The target is the proofreading thioesterase EntH from Actinomycetes: MSHTDTPTNPDSFNPLDLATLNGRSGALCHRMGITFTEATPTRFTATMPVEGNTQPYGLLHGGASATLAETVGSALAMHLAGPNRIAVGININATHHRAATHGNITATATPIAYSRNTATCHISITDEDQNLICTATLLTNLRNSTPKPHQNR

The starting design is a helical minibinder of 94 residues: SGGEQAQMELKKRIIRETIEEYAAYAKQIAGDLDKELNLLAYLRGYLKILKGEVAEASGEDRRQLQELQAQLEQVIADLEASVRRSERARAAAQ

Predicted structure:
Amino acid sequence: MSHTDTPTNPDSFNPLDLATLNGRSGALCHRMGITFTEATPTRFTATMPVEGNTQPYGLLHGGASATLAETVGSALAMHLAGPNRIAVGININATHHRAATHGNITATATPIAYSRNTATCHISITDEDQNLICTATLLTNLRNSTPKPHQNR
Amino acid sequence: SGGEQAQMELKKRIIRETIEEYAAYAKQIAGDLDKELNLLAYLRGYLKILKGEVAEASGEDRRQLQELQAQLEQVIADLEASVRRSERARAAAQ
Repeated sequence: MSHTDTPTNPDSFNPLDLATLNGRSGALCHRMGITFTEATPTRFTATMPVEGNTQPYGLLHGGASATLAETVGSALAMHLAGPNRIAVGININATHHRAATHGNITATATPIAYSRNTATCHISITDEDQNLICTATLLTNLRNSTPKPHQNR
Repeated sequence: SGGEQAQMELKKRIIRETIEEYAAYAKQIAGDLDKELNLLAYLRGYLKILKGEVAEASGEDRRQLQELQAQLEQVIADLEASVRRSERARAAAQ
């Protein structure tokens, strides 16, 4: 068994790689079972189970839907920002249309509008029968991700 | 419909601007082999997706997407040359 002192994997720059997206999605997404299943230049898709994400009466929690929407929408916006910028969320608006009680729900994010400084994404969430569970709009600001080194006054 | 055409125009604009951003980024990272290899893998995946978009499009949309594909292929070729140069530099330093 070799132990290597090679540098740890450098920052992955591949925002369309599903292994990278799922490996870097963070503790909340892992606890909620959010899994990215598609990433293209204009469409990101993820799934989440209803089980483990329910409100007290056993229906999918509306906040869980909003978290899923923000997760998928932010990933799309980060891609739109490009290699030298990041997307910073400003506002998410979620509308809940239908209860979900079991199985997986699927969120699909697509761009609505895109300019130098903003990206607006639409997210649709459906159940396994393609019923519309939730729609959301995510507004982000696109800004430089690498501050210049601090200079003396 | 008008909505579908507006979405196609947005898609083409996003693809064009993404290619331009990554072309500039490729120049910015020249000589950094690890970043160059990572970017090359990404752009090759992007090219595969763009080829799918071309195959599904028709008329003027297909022509414009083909032009974008050609631009991306050139960015990839330039990056491949830069990777070879960076590989040689790393080997020479060892």

The site brings together a target loop around Pro15 and Leu16, a patch from Thr40 to Thr42, a helix ending in His79 to Ala81, the following loop with Pro83 and Asn84, and a strand from Pro111 to Tyr114. The binder faces it with its first two helices. All structures and changes in binding described here are computed, and none is measured. Each mutant is made from the running best, initially the starting design, and compared with it.

Problem. Is predicted binding lower or higher after changing binder Tyr25 to Leu?

Solution. Lower. Tyr25, in the first helix, rests against the target's Pro83, whereas the Leu mutant has no reliable pose. Aromatic rings often stack well on proline, and a branched side chain may be a poor substitute here. Tyr25 stays.

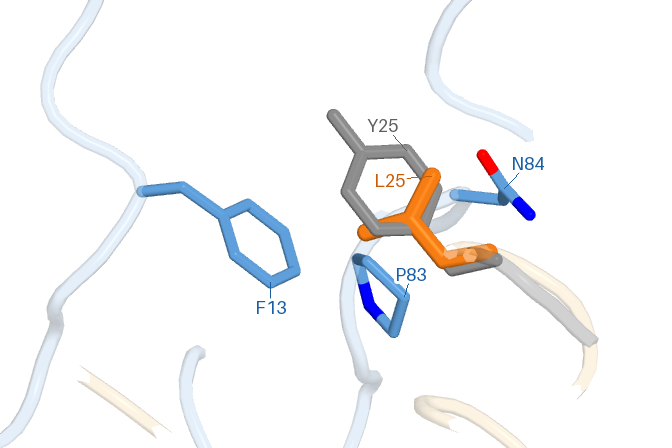
Tyr25 to Leu, overlaid on the earlier pose near Phe13, Pro83 and Asn84, with the old side chain gray, the new one orange and target residues blue. Only one of the repeated predictions is pictured each time, with dashes for its possible hydrogen bonds; the description keeps to bonds found in a majority of the models.

Problem. Might a mutant with binder Glu21 to His and Gln64 to Arg be expected to bind more poorly?

Solution. Yes, poorer binding is expected. Glu21, in the first helix, only grazes the target's Pro83, and Gln64, in the third, makes no lasting target contact. The mutant cannot be placed with confidence, and such sparse contacts do not explain the loss or assign it to either substitution. Both are dropped.

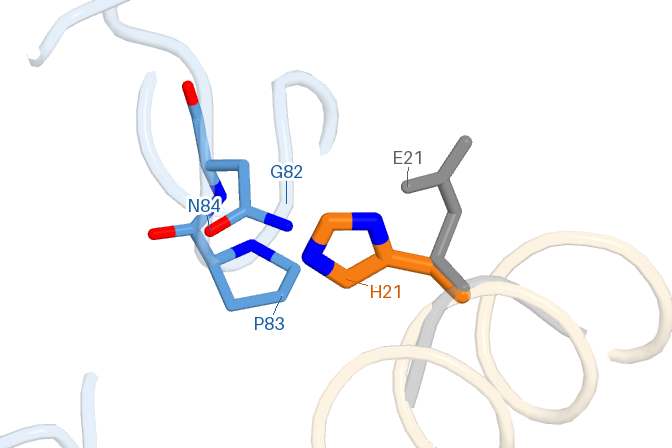
Glu21 to His, overlaid on the earlier pose near target Gly82, Pro83 and Asn84.

Problem. A colleague thinks that changing binder Tyr42 to Arg weakens binding. Do the predictions agree?

Solution. Yes, they do. From the second helix, Tyr42 lies against the target's Asn14, Pro15 and Leu16 and hydrogen bonds to His79. With Arg, no dependable pose emerges. A flexible, charged side chain probably cannot supply both the ring's packing and its precisely placed hydroxyl, and Tyr42 is retained.

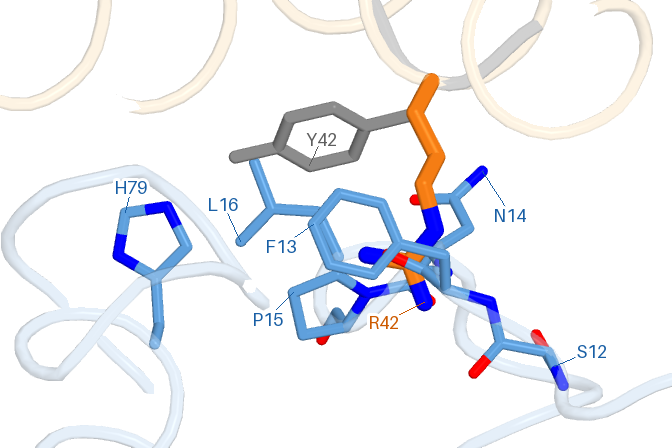
Tyr42 to Arg, overlaid on the earlier pose near target Ser12 to Leu16 and His79.

Problem. Would ordering Glu21 to Gln with Tyr22 to His give me a better predicted binder than I have now?

Solution. Yes, a better one. Gln21 settles against the target's Pro83, which Glu only brushed, and His22 keeps the contact Tyr made with that proline. Elsewhere, binder Leu10 gains contact with target Tyr114 and binder Glu17 hydrogen bonds to it, while contacts with target Thr40 and Thr42 are lost. Removing a charge and shrinking a ring may ease the fit around Pro83, though this mutant cannot divide the credit. It becomes the running best.

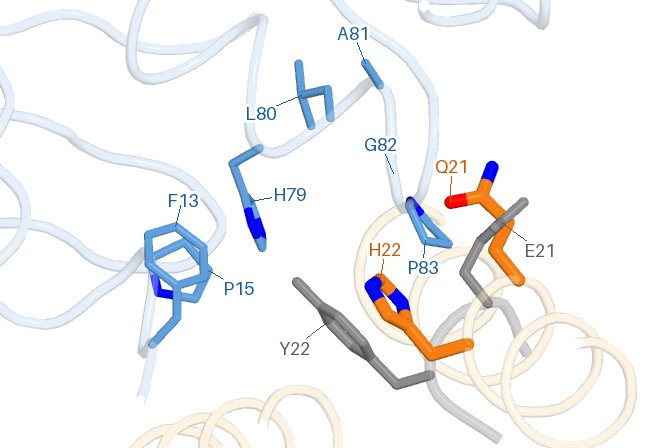
Glu21 to Gln and Tyr22 to His, with target Phe13, Pro15 and His79 to Pro83.

Problem. Is predicted binding gained or reduced by changing binder Ala24 to Lys?

Solution. Neither; it is essentially unchanged. Although position 24 is in the first helix, neither side chain makes steady contact with the target, so the added charge presumably finds no partner. Binder Leu10 loses touch with target Tyr114 at no apparent cost. Ala24 stays.

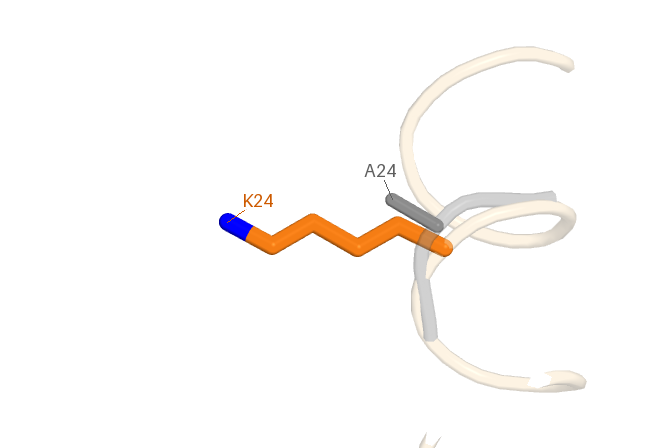
Ala24 to Lys, with no target residue close enough to be drawn.

Problem. Indicate whether binder Arg13 to His with Tyr42 to Gln raises, lowers or preserves predicted binding.

Solution. It lowers it greatly. Arg13 lies along the target's Tyr114 and hydrogen bonds to its backbone, while Tyr42 meets Pro15 and bonds to His79. The mutant has no trustworthy pose. Disturbing contacts on both helices at once may account for the size of the loss, but the share of each substitution is unknown. Neither is kept.

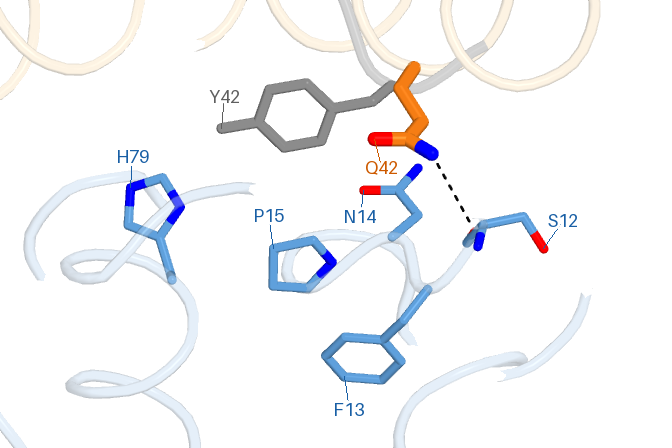
Tyr42 to Gln, with target Ser12 to Pro15 and His79.

Problem. Is computed binding lower or higher after changing binder His22 back to Tyr?

Solution. Lower. Both rings touch the target's Pro83, but the surroundings rearrange. Among other changes, binder Tyr25 leaves target Asn84, Leu10 trades target Tyr114 for Ile112, and Gln21 gains a hydrogen bond to Tyr114. Since Gln21 is present in both designs, His22 itself contributes, perhaps because its smaller ring seats the helix better. It is retained.

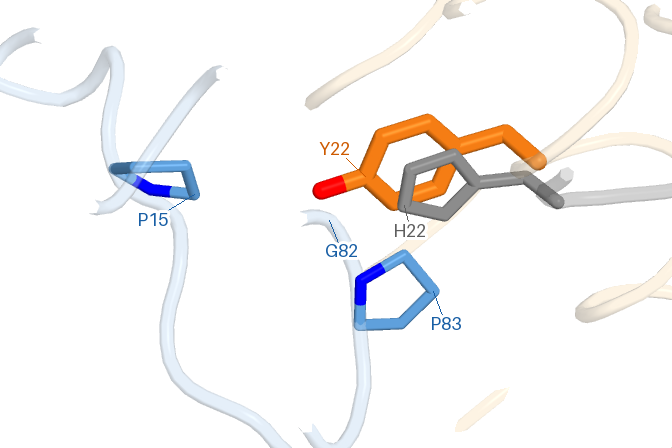
His22 to Tyr, with target Pro15, Gly82 and Pro83.

Problem. Might the binder's Ile49 to Tyr mutant be expected to bind more poorly?

Solution. No; it should bind better. Ile49, in the second helix, touches the target's Leu16 and Pro41, whereas Tyr lies across Thr40 and Pro41. Its broad ring plausibly covers this patch more fully, outweighing the lost contact between binder Tyr46 and target His79. Tyr49 joins the running best.

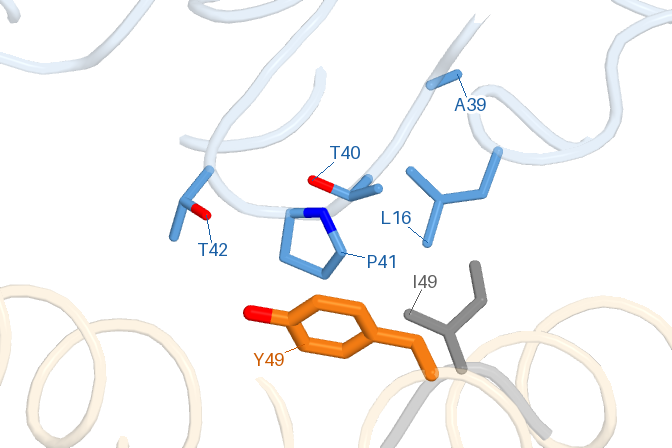
Ile49 to Tyr, with target Leu16 and Ala39 to Thr42.

Problem. Is it true, as my colleague thinks, that changing binder Tyr46 to Asp gives poorer predicted binding?

Solution. Yes, far poorer. Tyr46, in the second helix, covers the target's Leu16 and Pro41. Asp abandons both and hydrogen bonds to His79. The pose shifts, bringing binder Leu39 and Tyr42 to target Pro83 and pulling Leu10, Arg13 and Glu17 out of contacts with target Tyr114. A short, charged side chain seems ill suited to this nonpolar surface, and Asp is rejected.

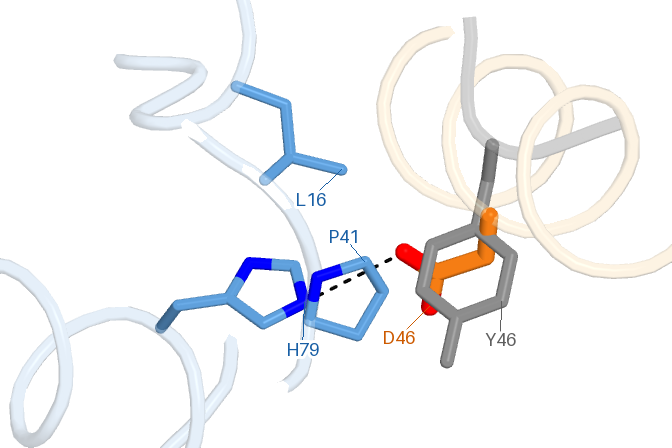
Tyr46 to Asp, with target Leu16, Pro41 and His79.

Problem. Would ordering Asn38 to His give me a better binder, according to the prediction?

Solution. No, an equivalent one. In the running best, Asn38 of the second helix has no persistent target contact. His reaches the target's Ser12, but touching a small polar loop residue probably buries too little surface to matter. Asn38 stays.

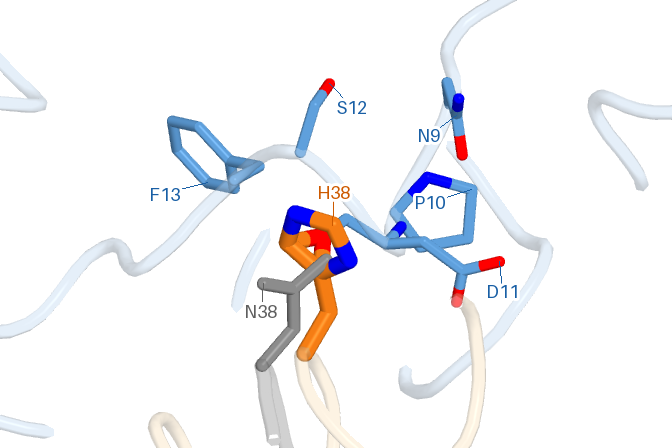
Asn38 to His, with target Asn9 to Phe13.

Problem. Is modelled binding gained or reduced by changing binder Tyr42 to Leu?

Solution. Reduced. Tyr42 touches the target's Asn14, Pro15, Leu16 and His79 and hydrogen bonds to the last. Leu keeps only Pro15 and adds Phe13, while binder Ile14 picks up target Pro41. Taken with the Arg mutant, this suggests that the position needs a ring and hydroxyl spanning from the loop to His79, so Tyr42 remains.

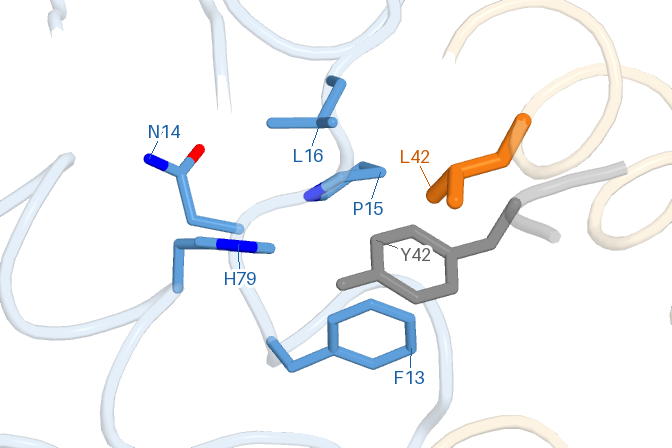
Tyr42 to Leu, with target Phe13 to Leu16 and His79.

Problem. Indicate whether changing binder Tyr46 to Ile raises, lowers or preserves computed binding.

Solution. It raises it. Ile keeps the contacts with the target's Leu16 and Pro41, and binder Tyr49, one turn away, gains a hydrogen bond to target Thr42. Unlike Asp, Ile preserves the nonpolar cover, and being smaller than Tyr it may leave its neighbor room to settle. Ile46 is carried forward.

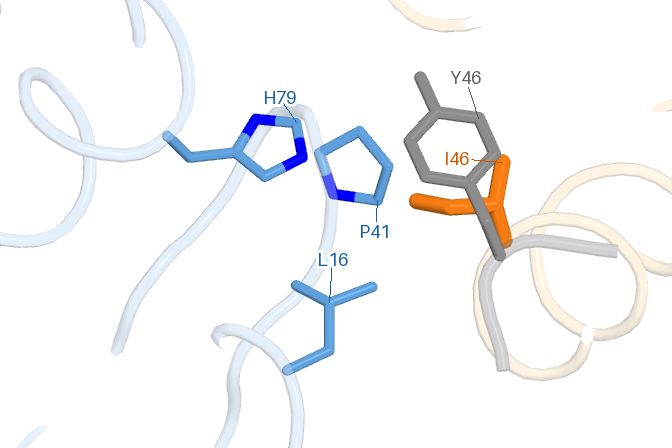
Tyr46 to Ile, with target Leu16, Pro41 and His79.

Problem. Is predicted binding lower or higher after changing binder Arg13 to Phe and Gln21 to Leu?

Solution. Neither; it is about the same. Phe13 still lies against the target's Tyr114 but lacks Arg's hydrogen bond to the backbone, and binder Leu10 and Glu17 lose their contacts with that tyrosine. Leu21, like Gln here, only skims target Leu80 to Pro83, with added light touches on Arg85 and Tyr114. Nonpolar contact may offset the lost bonds, though the two effects cannot be separated. The running best is unchanged.

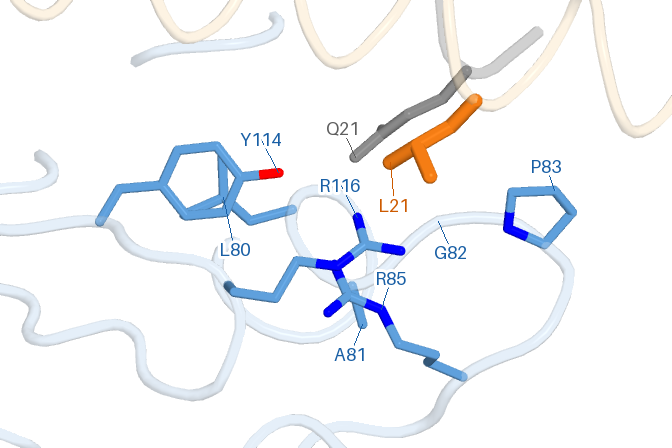
Gln21 to Leu, with target Leu80 to Pro83, Arg85, Tyr114 and Arg116.

Problem. Might a mutant with binder Leu10 to Gln and Asn38 to Leu be expected to bind more poorly?

Solution. Yes, weaker binding is expected. Leu10, in the first helix, nestles against the target's Pro111, Ile112 and Tyr114. Gln keeps only the packing with Pro111 and adds a hydrogen bond to the backbone of Ile112. Position 38 now touches target Ser12 with either Asn or Leu. Lost nonpolar contact at position 10 is the likelier cause, but it is not tested alone. Both substitutions are discarded.

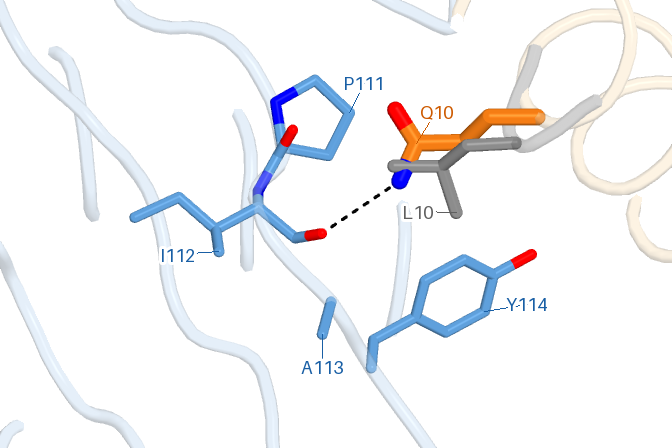
Leu10 to Gln, with target Pro111 to Tyr114.

Problem. My colleague expects that changing binder Tyr25 to Asp weakens binding. Does the prediction bear this out?

Solution. Yes, it does. Tyr25 rests on the target's Pro83 and Asn84, whereas Asp forms a salt bridge with Arg116 in a shifted pose. Binder Lys35 gains contacts with target Asn84, and Gln21 with Tyr114, but Leu10 slips off Ile112 and Tyr114, and Arg13 loses its backbone hydrogen bond. As with Leu, the missing ring may be what unsettles the pose. Tyr25 is kept.

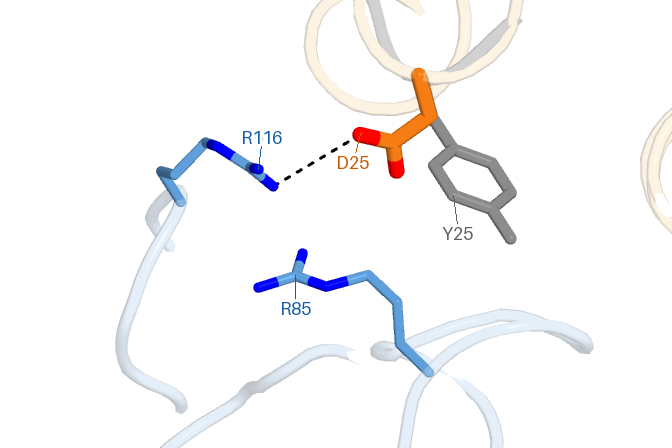
Tyr25 to Asp, with the old binder overlaid on the new pose near target Arg85 and Arg116.

Problem. Would ordering Tyr49 to Gln give me a better predicted binder than I have now?

Solution. No, a much worse one. Gln still touches the target's Thr40 and Pro41, but the hydrogen bond to Thr42 disappears, as does binder Leu10's contact with target Tyr114. Tyr already outdid Ile before that bond appeared, so the ring's broad surface probably matters as well as its hydroxyl. Tyr49 stays.

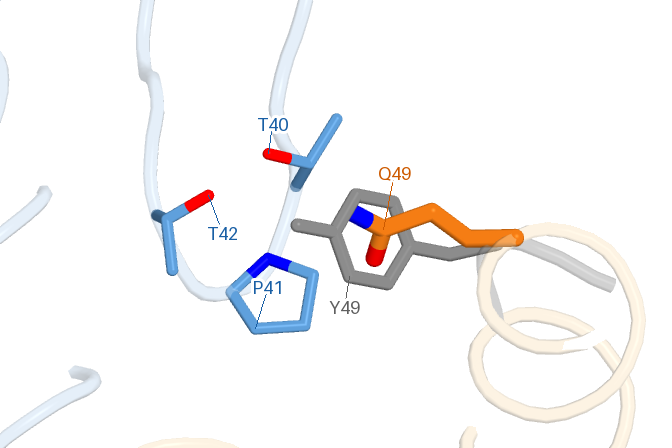
Tyr49 to Gln, with target Thr40, Pro41 and Thr42.

The best design overall carries Glu21 to Gln, Tyr22 to His, Tyr46 to Ile and Ile49 to Tyr. It has a confidently modelled interface and is predicted to bind far better than the starting design.

Its sequence is: SGGEQAQMELKKRIIRETIEQHAAYAKQIAGDLDKELNLLAYLRGILKYLKGEVAEASGEDRRQLQELQAQLEQVIADLEASVRRSERARAAAQ

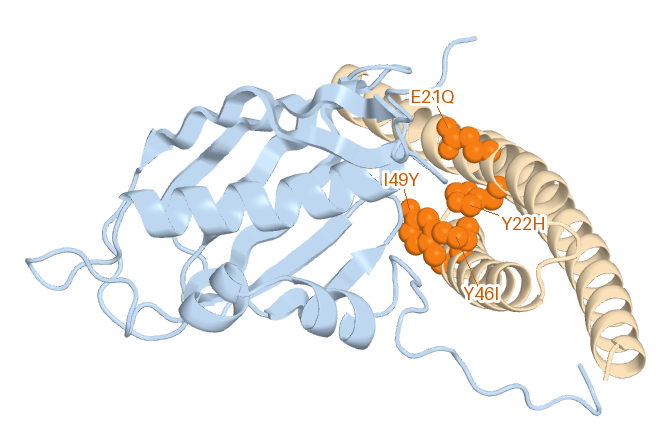
The final complex, with the target pale blue, the binder pale orange and side chains that differ from the start as orange spheres.

For this target, the predictions favor close packing by rings and nonpolar side chains, supported by well-placed hydrogen bonds. On the binder's second helix, they favor Tyr42 spanning the target's Pro15 loop and His79, a compact nonpolar Ile46 over Leu16 and Pro41, and Tyr49 across Thr40 to Thr42. On the first helix, they favor Tyr25 and the smaller ring of His22 against target Pro83, with a neutral residue at 21 less firmly supported. Binder Leu10, Ile14, Arg13 and Glu17 gather around target Tyr114, where position 10 probably needs to stay nonpolar and the hydrogen bonds appear replaceable. The substitutions at 24 and 38 bring no predicted benefit. The predictions argue against removing the rings at 25, 42 and 49, and against trading packing for a new polar contact, as Asp does at 25 and 46.